# Designing an antibody Fv against a Pseudomonadaceae cupin domain-containing protein

Target sequence: MITYSSANKDDELVYIGSPESLGATTLSETEIKLYARLDLGGGEAPLTTGLFEVTKGRFRFTYPFSELATLIEGEIEITDESGNSVTYEGGDGRSWFIRKGATVIWDVKSEKARKSFFSATTDI

Starting Fv, numbered sequentially along each chain: VH: QVQLQESGPGLVKPSETLSLTCTVSGGSIKNQIWSWIRQPPGKGLEWIGYIIDNEPIGYNPSLKSRVTISVDTAKNQFSLNLNSVTAADTAVYYCARAEQKFYPQSLFILGLAVWGQGTPVTVSS VL: DIVMTQSPLSLPVTPGEPASMSCRSSQSLQDSGGTNYLDWYLQKPGQSPQLLIYLASKRASGVSDRFSGSGSGTNFTLKISRVEAEDVGVYYCMQNRRYPVTFGPGTKVDIK

In silico complex, binder last:
């Protein structure tokens, strides 16, 4: 059993590049850095879980996977293609689900934001 | 069609610093994993380290106290500095690019697909 | 450190015939998702190494389908279905599962 909570806000993560490393597009002038740790899956596995952290800024991302995620720390606003926006804060108990193929804009309001996630590259 | 070319002095005196540069052409240096590898004469290959976006993601522990890998985005180059060299540091030094794949919210190294031609370095008085 | 071993260290071959070599690691190279972080490289005389196989079994771009990789965990095999004169050189396996990244000692392939 793997547990994700506020206790994970200071876990060590590995630098994985900028939004462009994921195929996203940076929209703000400040450089955005990404960090991650996989706890299950890897390589070519269709299902993964872990931690992901992003620094302040805005980027557009079209999801090549489906994701269920919960914000552990920070504040972000996610805007979908219809212009609907939701603001998430670390510890508010809310999760988002974004389906493979969806395009969103992430706006990281805090200096950094960290989520726990479950992702699937297969159709669901 | 990314091409890599090592440059630097072929002869370095003991106790000095070995400095090499790898020039990247035909592609951007950003958001890629870069590596240095060396091969002592008549011997096998030794990994020195990995770097992405001027953030090292690993160094060989046998060299960690003496080695720095860095990226100069403006020149599209990355470099190797190895301090306090001895005769044991005599080798052909290769720069390389790792192939990488985003796989949900992480990057994976798929092998060292592009290599420079190598530059011989001799450490001698 | 993960110690990589290869056998044989020297492999005389006859053009047109198959050849096989093995690589063994001191620890598993397989992650929880089943991926094996094992590469094969060929260094032809006087040249830089070139990637042949990555993730144990996937051929690099432009590599002949005469080359195939197999294995998992701690035991890996590289096969050449029909040896050609241009296949002469030293074949290295490399693990990228844990730092430091380590290479095997090489299998030197020569024509008989």
């Amino acid at each position: 059993m793997i547990t994700y909570s506020s206790a994970n806000k200071d876990d060590e993560l590995v630098y994985i590049g900028s939004p462009e490393s994921l195929g996203a597009t940076t929209l703000s002038e400040t450089e955005i850095k990404l960090y991650a740790r996989l706890d299950l899956g890897g390589g070519e596995a269709p299902l993964t879980t872990g931690l992901f952290e992003v620094t302040k800024g805005r980027f557009r991302f079209t999801y090549p996977f489906s994701e269920l995620a919960t914000l552990i720390e920070g504040e972000i606003e996610i805007t979908d293609e219809s212009g609907n926006s939701v603001t998430y804060e670390g510890g508010d108990g809310r999760s988002w689900f974004i389906r493979k193929g969806a395009t969103v804009i992430w706006d990281v309001k805090s200096e950094k934001a960290r989520k726990s996630f479950f992702s699937a590259t297969t159709d669901i | 069609q990314v091409q890599l070319q090592e440059s630097g002095p072929g002869l370095v005196k003991p106790s000095e610093t070995l400095s090499l540069t790898c020039t990247v052409s035909g592609g951007s240096i950003k958001n890629q994993i870069w590596s240095w590898i060396r091969q002592p004469p008549g011997k096998g290959l030794e990994w020195i380290g990995y770097i992405i976006d001027n953030e090292p993601i690993g160094y060989n522990p046998s060299l960690k106290s003496r080695v720095t890998i860095s990226v100069d985005t403006a020149k599209n180059q990355f470099s190797l500095n190895l301090n306090s060299v001895t005769a044991a540091d005599t080798a052909v030094y290769y720069c390389a690019r790792a192939e990488q794949k985003f796989y949900p919210q992480s990057l994976f190294i798929l092998g060292l697909a592009v290599w420079g031609q190598g530059t011989p370095v001799t450490v001698s008085s | 450190d993960i110690v990589m071993t290869q056998s044989p260290l020297s492999l005389p071959v006859t053009p047109g015939e198959p050849a096989s070599m093995s690589c063994r690691s001191s620890q598993s190279l397989q992650d929880s998702g089943g991926t094996n972080y094992l590469d094969w490289y060929l260094q032809k005389p006087g040249q830089s190494p070139q990637l042949l196989i990555y993730l144990a079994s996937k051929r690099a771009s432009g590599v002949s389908d005469r080359f195939s990789g197999s294995g998992s965990g701690t035991n890996f095999t590289l096969k050449i279905s029909r040896v050609e004169a241009e296949d002469v050189g030293v074949y290295y396996c490399m693990q990228n599962r844990r730092y430091p990244v380590t290479f095997g000692p090489g299998t030197k392939v020569d024509i008989k």

None of these binders was made or tested; all structures and binding effects are predictions.

## Around the target's glycine-rich loop

Q: Is predicted binding stronger or weaker with heavy Tyr103Ile and Pro104Phe plus light Thr35Lys and Tyr37Thr?

A: Much weaker. Heavy Ile103 loses tyrosine's hydrogen bonds to the backbone of target Glu44 and Ala45, and light Thr37 loses the bond to target Gly43. Heavy Phe104 shifts its packing, while light Lys35 replaces light Lys58 as target Glu44's salt-bridge partner. The lost bonds may matter, but no mutation is isolated. The starting design remains the reference, on which mutations are made and judged.

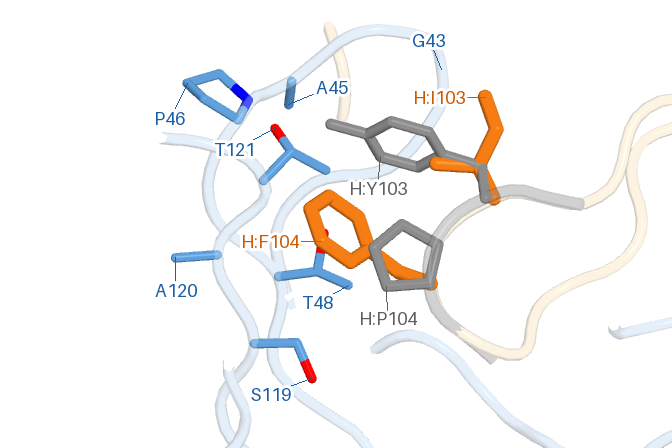
Heavy Pro104Phe and Tyr103Ile near target Gly43, Ala45 and Thr121, with old side chains gray, new ones orange and target residues blue. Here and below, any dashes link polar atoms that lie close in one sampled model; a bond that most other predictions lack is treated as absent in the text.

Q: Is heavy Tyr103His predicted to be affinity-enhancing, affinity-reducing or neutral?

A: Affinity-enhancing, and this design becomes the reference. Histidine keeps the packing against target Gly43 to Ala45 and the backbone bond to Ala45, but gives up Thr48, Thr121 and the Glu44 bond. Heavy Lys101 trades its salt bridge with target Glu44 for a bond to Gly43's backbone. A smaller polar ring may suit this loop better.

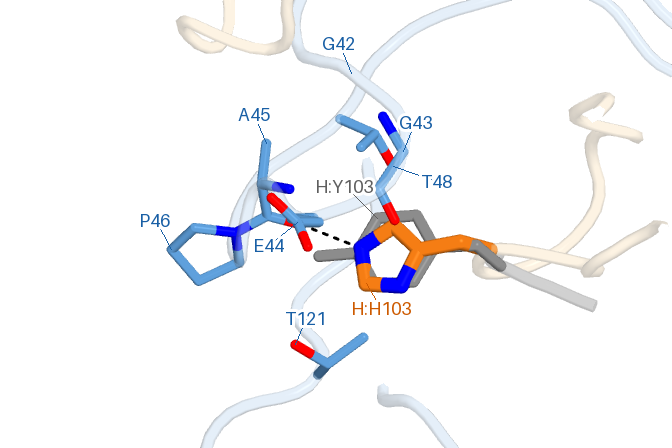
Heavy Tyr103His beside target Gly43, Glu44 and Ala45.

Q: After heavy Ser106Leu, is the binder expected to attach better?

A: No, far less well. Serine only grazes target Ala36 and Leu38, whereas leucine rests against both. However, heavy Lys101 and light Gly33 lose their bonds to the target backbone, suggesting that the bulk displaces other contacts.

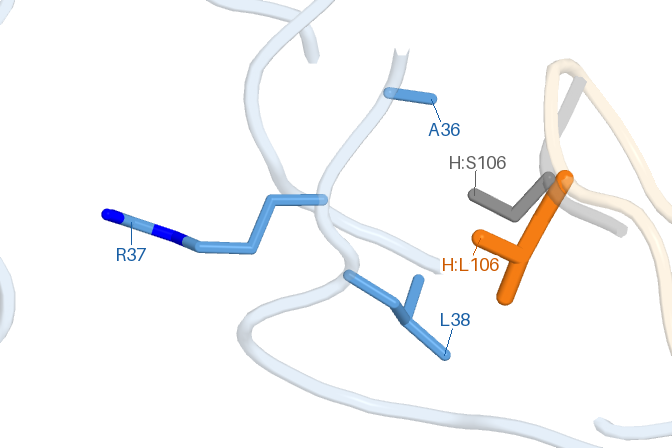
Heavy Ser106Leu beside target Ala36, Arg37 and Leu38.

Q: Weaker or stronger in the predictions: the binder with heavy His103Phe?

A: Weaker. Phenylalanine reaches target Thr121 but loses the Glu44 packing and the Ala45 backbone bond. Unlike histidine and tyrosine, its ring cannot donate that bond, a plausible reason for the decline.

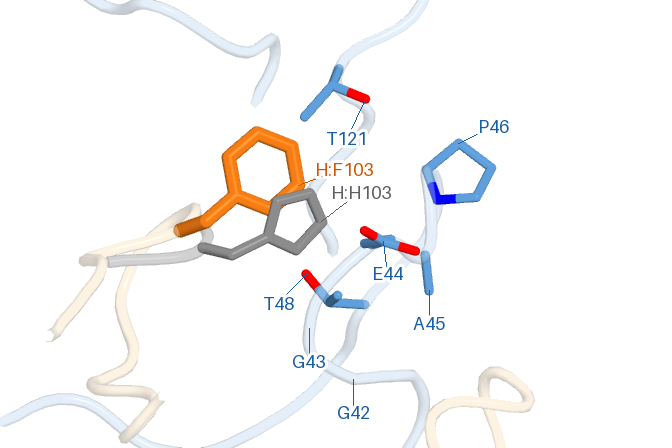
Heavy His103Phe near target Glu44, Ala45 and Thr121.

Q: Do heavy Ile57Val and Ser106Thr with light Asp31Asn and Ser32Thr bring a predicted gain in affinity?

A: No, a large loss. Heavy Val57 retains little contact with target Val14, while heavy Thr106 meets target Leu38. Light Asn31 and Thr32 both bond to target Gly41's backbone, but heavy His103 loses packing against target Gly43 and Glu44. The individual effects cannot be separated.

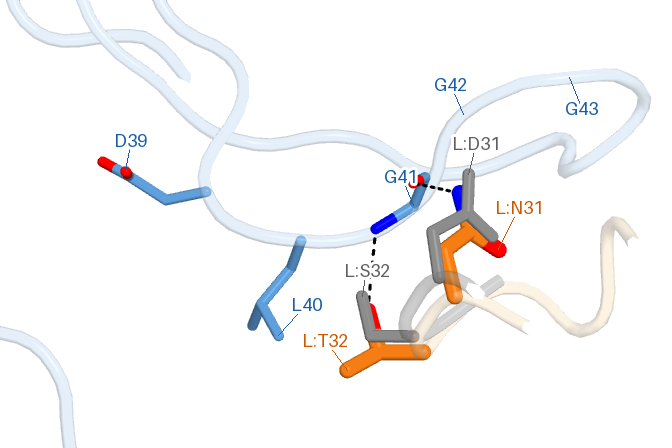
Light Ser32Thr and Asp31Asn beside target Gly41, Gly42 and Gly43.

## The light chain's CDR-L1

Q: Which word fits predicted binding with light Asp31Arg: stronger or weaker?

A: Weaker, by far. Aspartate skims the target's glycines, while arginine bonds to the backbone of target Leu38 and Gly41. Losses elsewhere may outweigh this: the bonds from heavy Lys101 to target Gly43 and heavy Gln105 to target Ser119 disappear.

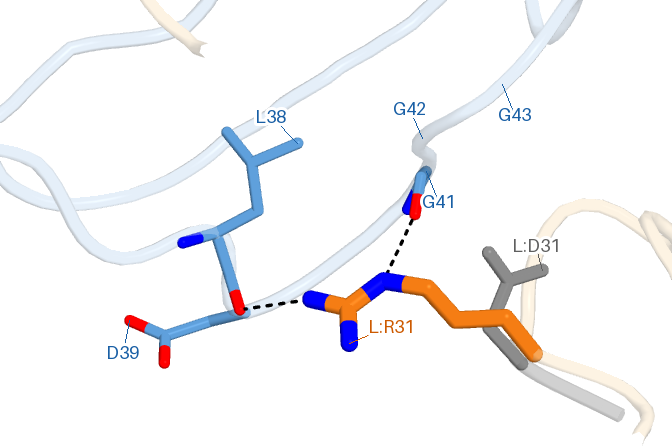
Light Asp31Arg near target Leu38 and Gly41.

Q: Does light Tyr37His enhance, reduce or preserve modelled affinity?

A: It reduces it sharply. Tyrosine hydrogen-bonds to target Gly43's backbone, whereas histidine finds no lasting contact, probably because it is too short.

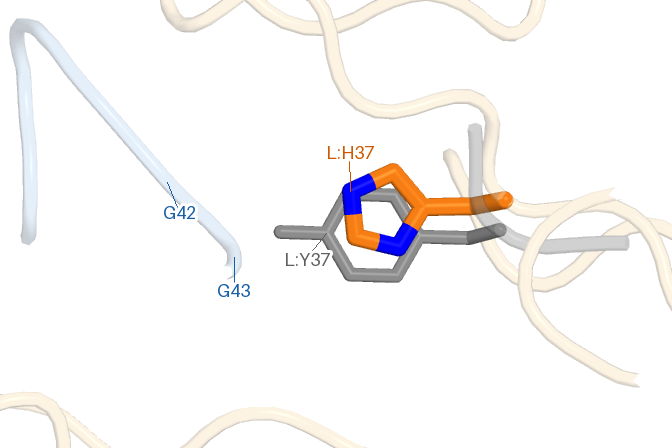
Light Tyr37His beside target Gly42 and Gly43.

Q: With light Gly33Asn, is the binder predicted to attach better than before?

A: No, much less well. Asparagine touches target Gly41 and Ala45 but loses glycine's backbone-to-backbone bond with Gly41, and neighbouring light Ser32 loses its bond too. Lacking a side chain, glycine may let the two backbones fit closely.

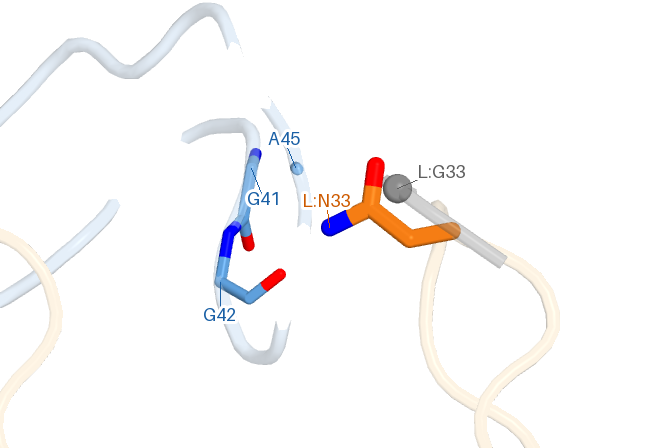
Light Gly33Asn near target Gly41 and Ala45.

## The target's strands and their surroundings

Q: Weaker or stronger, as computed: the binder with heavy Ile52Phe, Glu55Phe and Ser106Gly plus light Tyr37Arg?

A: Far weaker. In the reference, heavy Ile52 and Glu55 lie against target Tyr15, Glu55 pairs with target Lys33, and light Tyr37 bonds to target Gly43. This design cannot be placed reliably on the target, so its contacts offer no explanation.

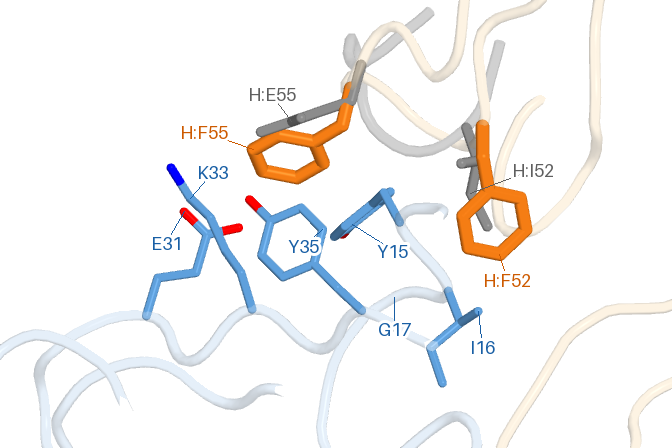
Heavy Glu55Phe and Ile52Phe with target Tyr15, Lys33 and Tyr35.

Q: Is heavy Gln105Tyr a predicted gain-of-affinity mutation?

A: No, it brings a steep loss. Tyrosine keeps glutamine's hydrogen bonds to target Glu67 and Lys115 but not Ser119, and heavy Phe108 loses contact with target Leu38 and Gly42. The ring may be too bulky for this aromatic and polar pocket.

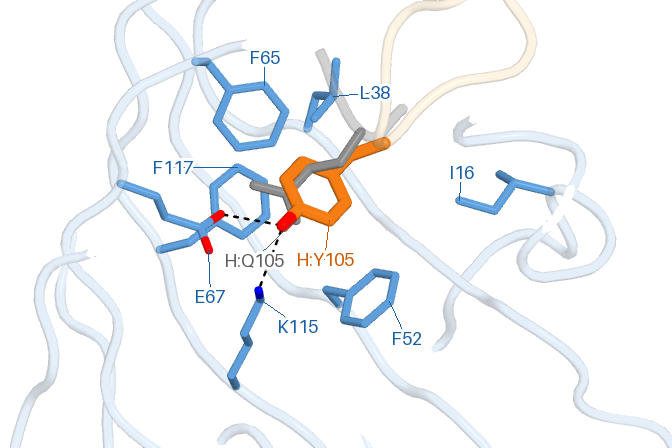
Heavy Gln105Tyr among target Phe65, Glu67, Lys115 and Phe117.

Q: Is binding expected to be stronger or weaker with heavy Lys101Ala, Phe102Ser and Phe108Leu plus light Lys58Gly?

A: Much weaker. Every side chain shrinks. Heavy Ala101 loses the bond to target Gly43, heavy Ser102 leaves target Ile16, Ser21 and Leu22, and heavy Leu108 keeps only target Gly43. Light Gly58 cannot pair with target Glu44. Any of these losses could contribute.

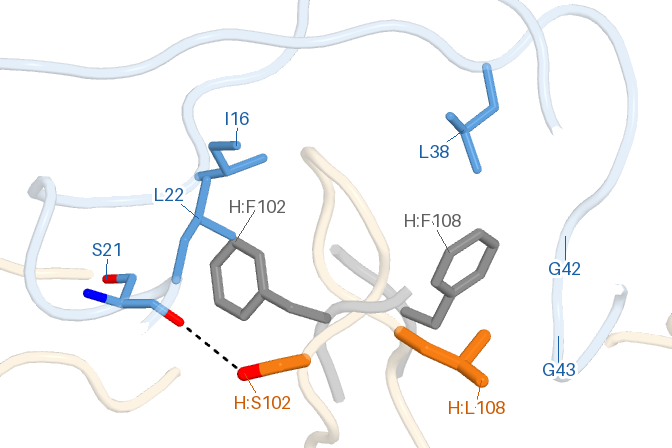
Heavy Phe108Leu and Phe102Ser near target Ile16, Leu22 and Leu38.

Q: Are heavy Phe102Tyr, Gln105Leu and Ser106Gly with light Gly33Val predicted to be affinity-enhancing, affinity-reducing or neutral?

A: Strongly affinity-reducing. No trustworthy bound arrangement emerges, so the cause is uncertain. Chemically, heavy Leu105 cannot reproduce glutamine's side-chain hydrogen bonds, and light Val33 adds bulk where glycine meets the target backbone.

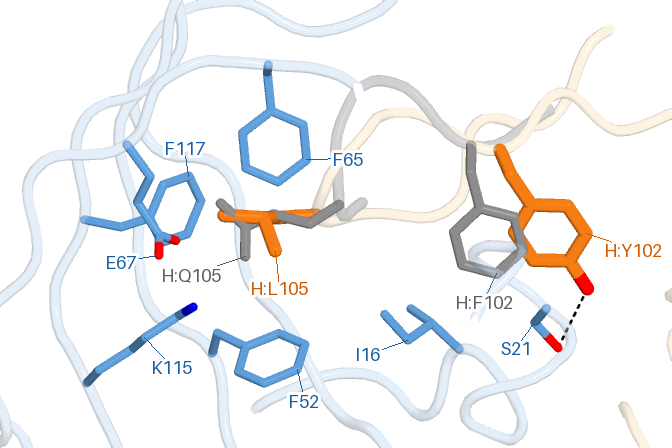
Heavy Gln105Leu and Phe102Tyr with target Ile16, Glu67 and Lys115.

Q: After heavy Phe102Tyr alone, is the binder expected to attach better?

A: Yes, and this design becomes the reference. The ring still lies against target Ile16, Ser21 and Leu22, and tyrosine adds a hydrogen bond to Ile16's backbone, the likely source of the gain. A helpful mutation can thus be hidden within an unfavorable combination.

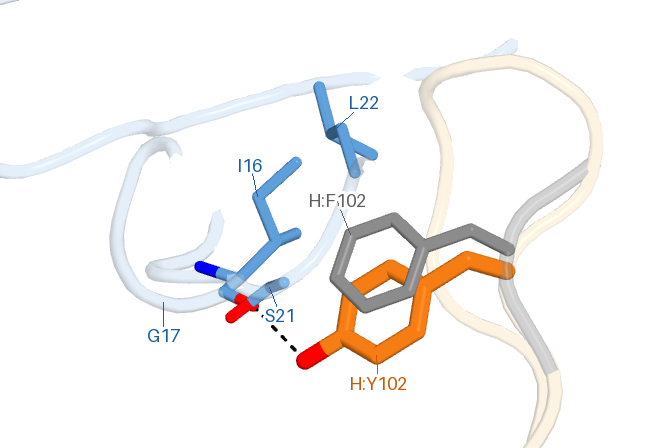
Heavy Phe102Tyr beside target Ile16, Ser21 and Leu22.

## CDR-L2, CDR-H2 and nearby loops

Q: Weaker or stronger in the model: the binder with light Lys58Arg?

A: Neither; it is about equal, so the reference keeps lysine. Both positively charged side chains form a salt bridge with target Glu44.

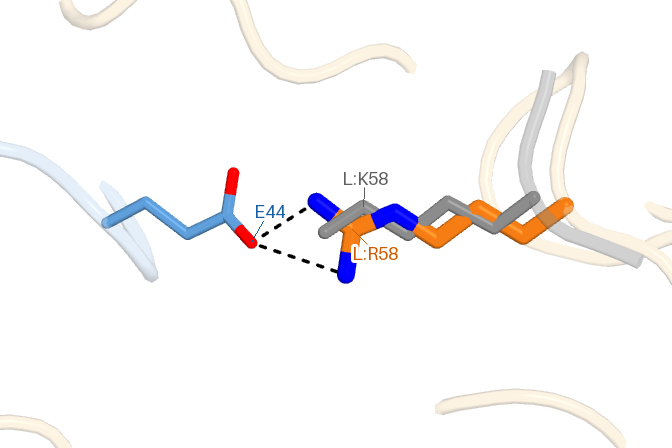
Light Lys58Arg beside target Glu44.

Q: Do heavy Ser28Pro, Ile52Leu and Ser106Ala with light Tyr99Arg raise predicted affinity?

A: Yes, and this design becomes the reference. Heavy Leu52 extends its packing from target Tyr15 to Ile16, and heavy Ala106 settles against target Leu38 without added bulk. Heavy Pro28, like serine, makes no lasting contact, and light Arg99 just brushes target Val14. Better nonpolar packing may outweigh heavy Asn31's lost bond to target Ser21, but no single mutation can be credited.

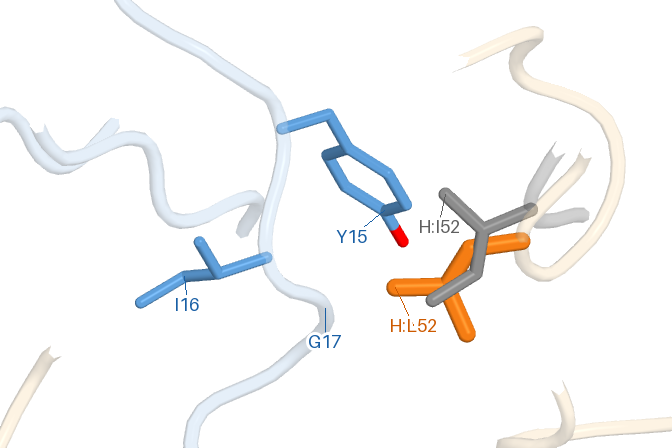
Heavy Ile52Leu beside target Tyr15, Ile16 and Gly17.

## The whole interface

The best design carries heavy Ser28Pro, Ile52Leu, Phe102Tyr, Tyr103His and Ser106Ala with light Tyr99Arg, and is predicted to bind far better than the starting Fv.

Its sequence: VH: QVQLQESGPGLVKPSETLSLTCTVSGGPIKNQIWSWIRQPPGKGLEWIGYILDNEPIGYNPSLKSRVTISVDTAKNQFSLNLNSVTAADTAVYYCARAEQKYHPQALFILGLAVWGQGTPVTVSS VL: DIVMTQSPLSLPVTPGEPASMSCRSSQSLQDSGGTNYLDWYLQKPGQSPQLLIYLASKRASGVSDRFSGSGSGTNFTLKISRVEAEDVGVYYCMQNRRRPVTFGPGTKVDIK

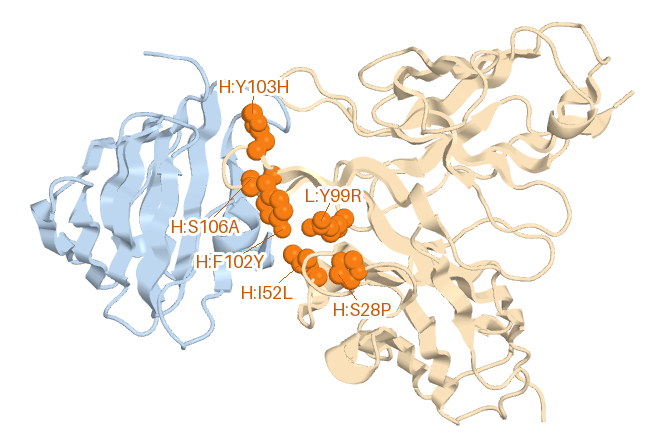
The final complex, with the target pale blue, the binder pale orange and mutated side chains as orange spheres.

The predictions favor hydrogen bonds to the target's backbone: tyrosine at heavy 102 for target Ile16, histidine at heavy 103 for target Ala45, tyrosine at light 37 for target Gly43, and glycine at light 33 for target Gly41. They also favor glutamine at heavy 105, bonded to target Glu67, Lys115 and Ser119.

Less certainly, since these positions change only in combinations, they favor aliphatic residues at heavy 52 and 57, glutamate at heavy 55, lysine at heavy 101 and phenylalanine at heavy 108. Light 58 accepts lysine or arginine.

They disfavor a nonpolar ring at heavy 103, a shorter side chain at light 37, and extra bulk at heavy 105 and 106 or light 31 and 33, where new local contacts come with lost hydrogen bonds elsewhere.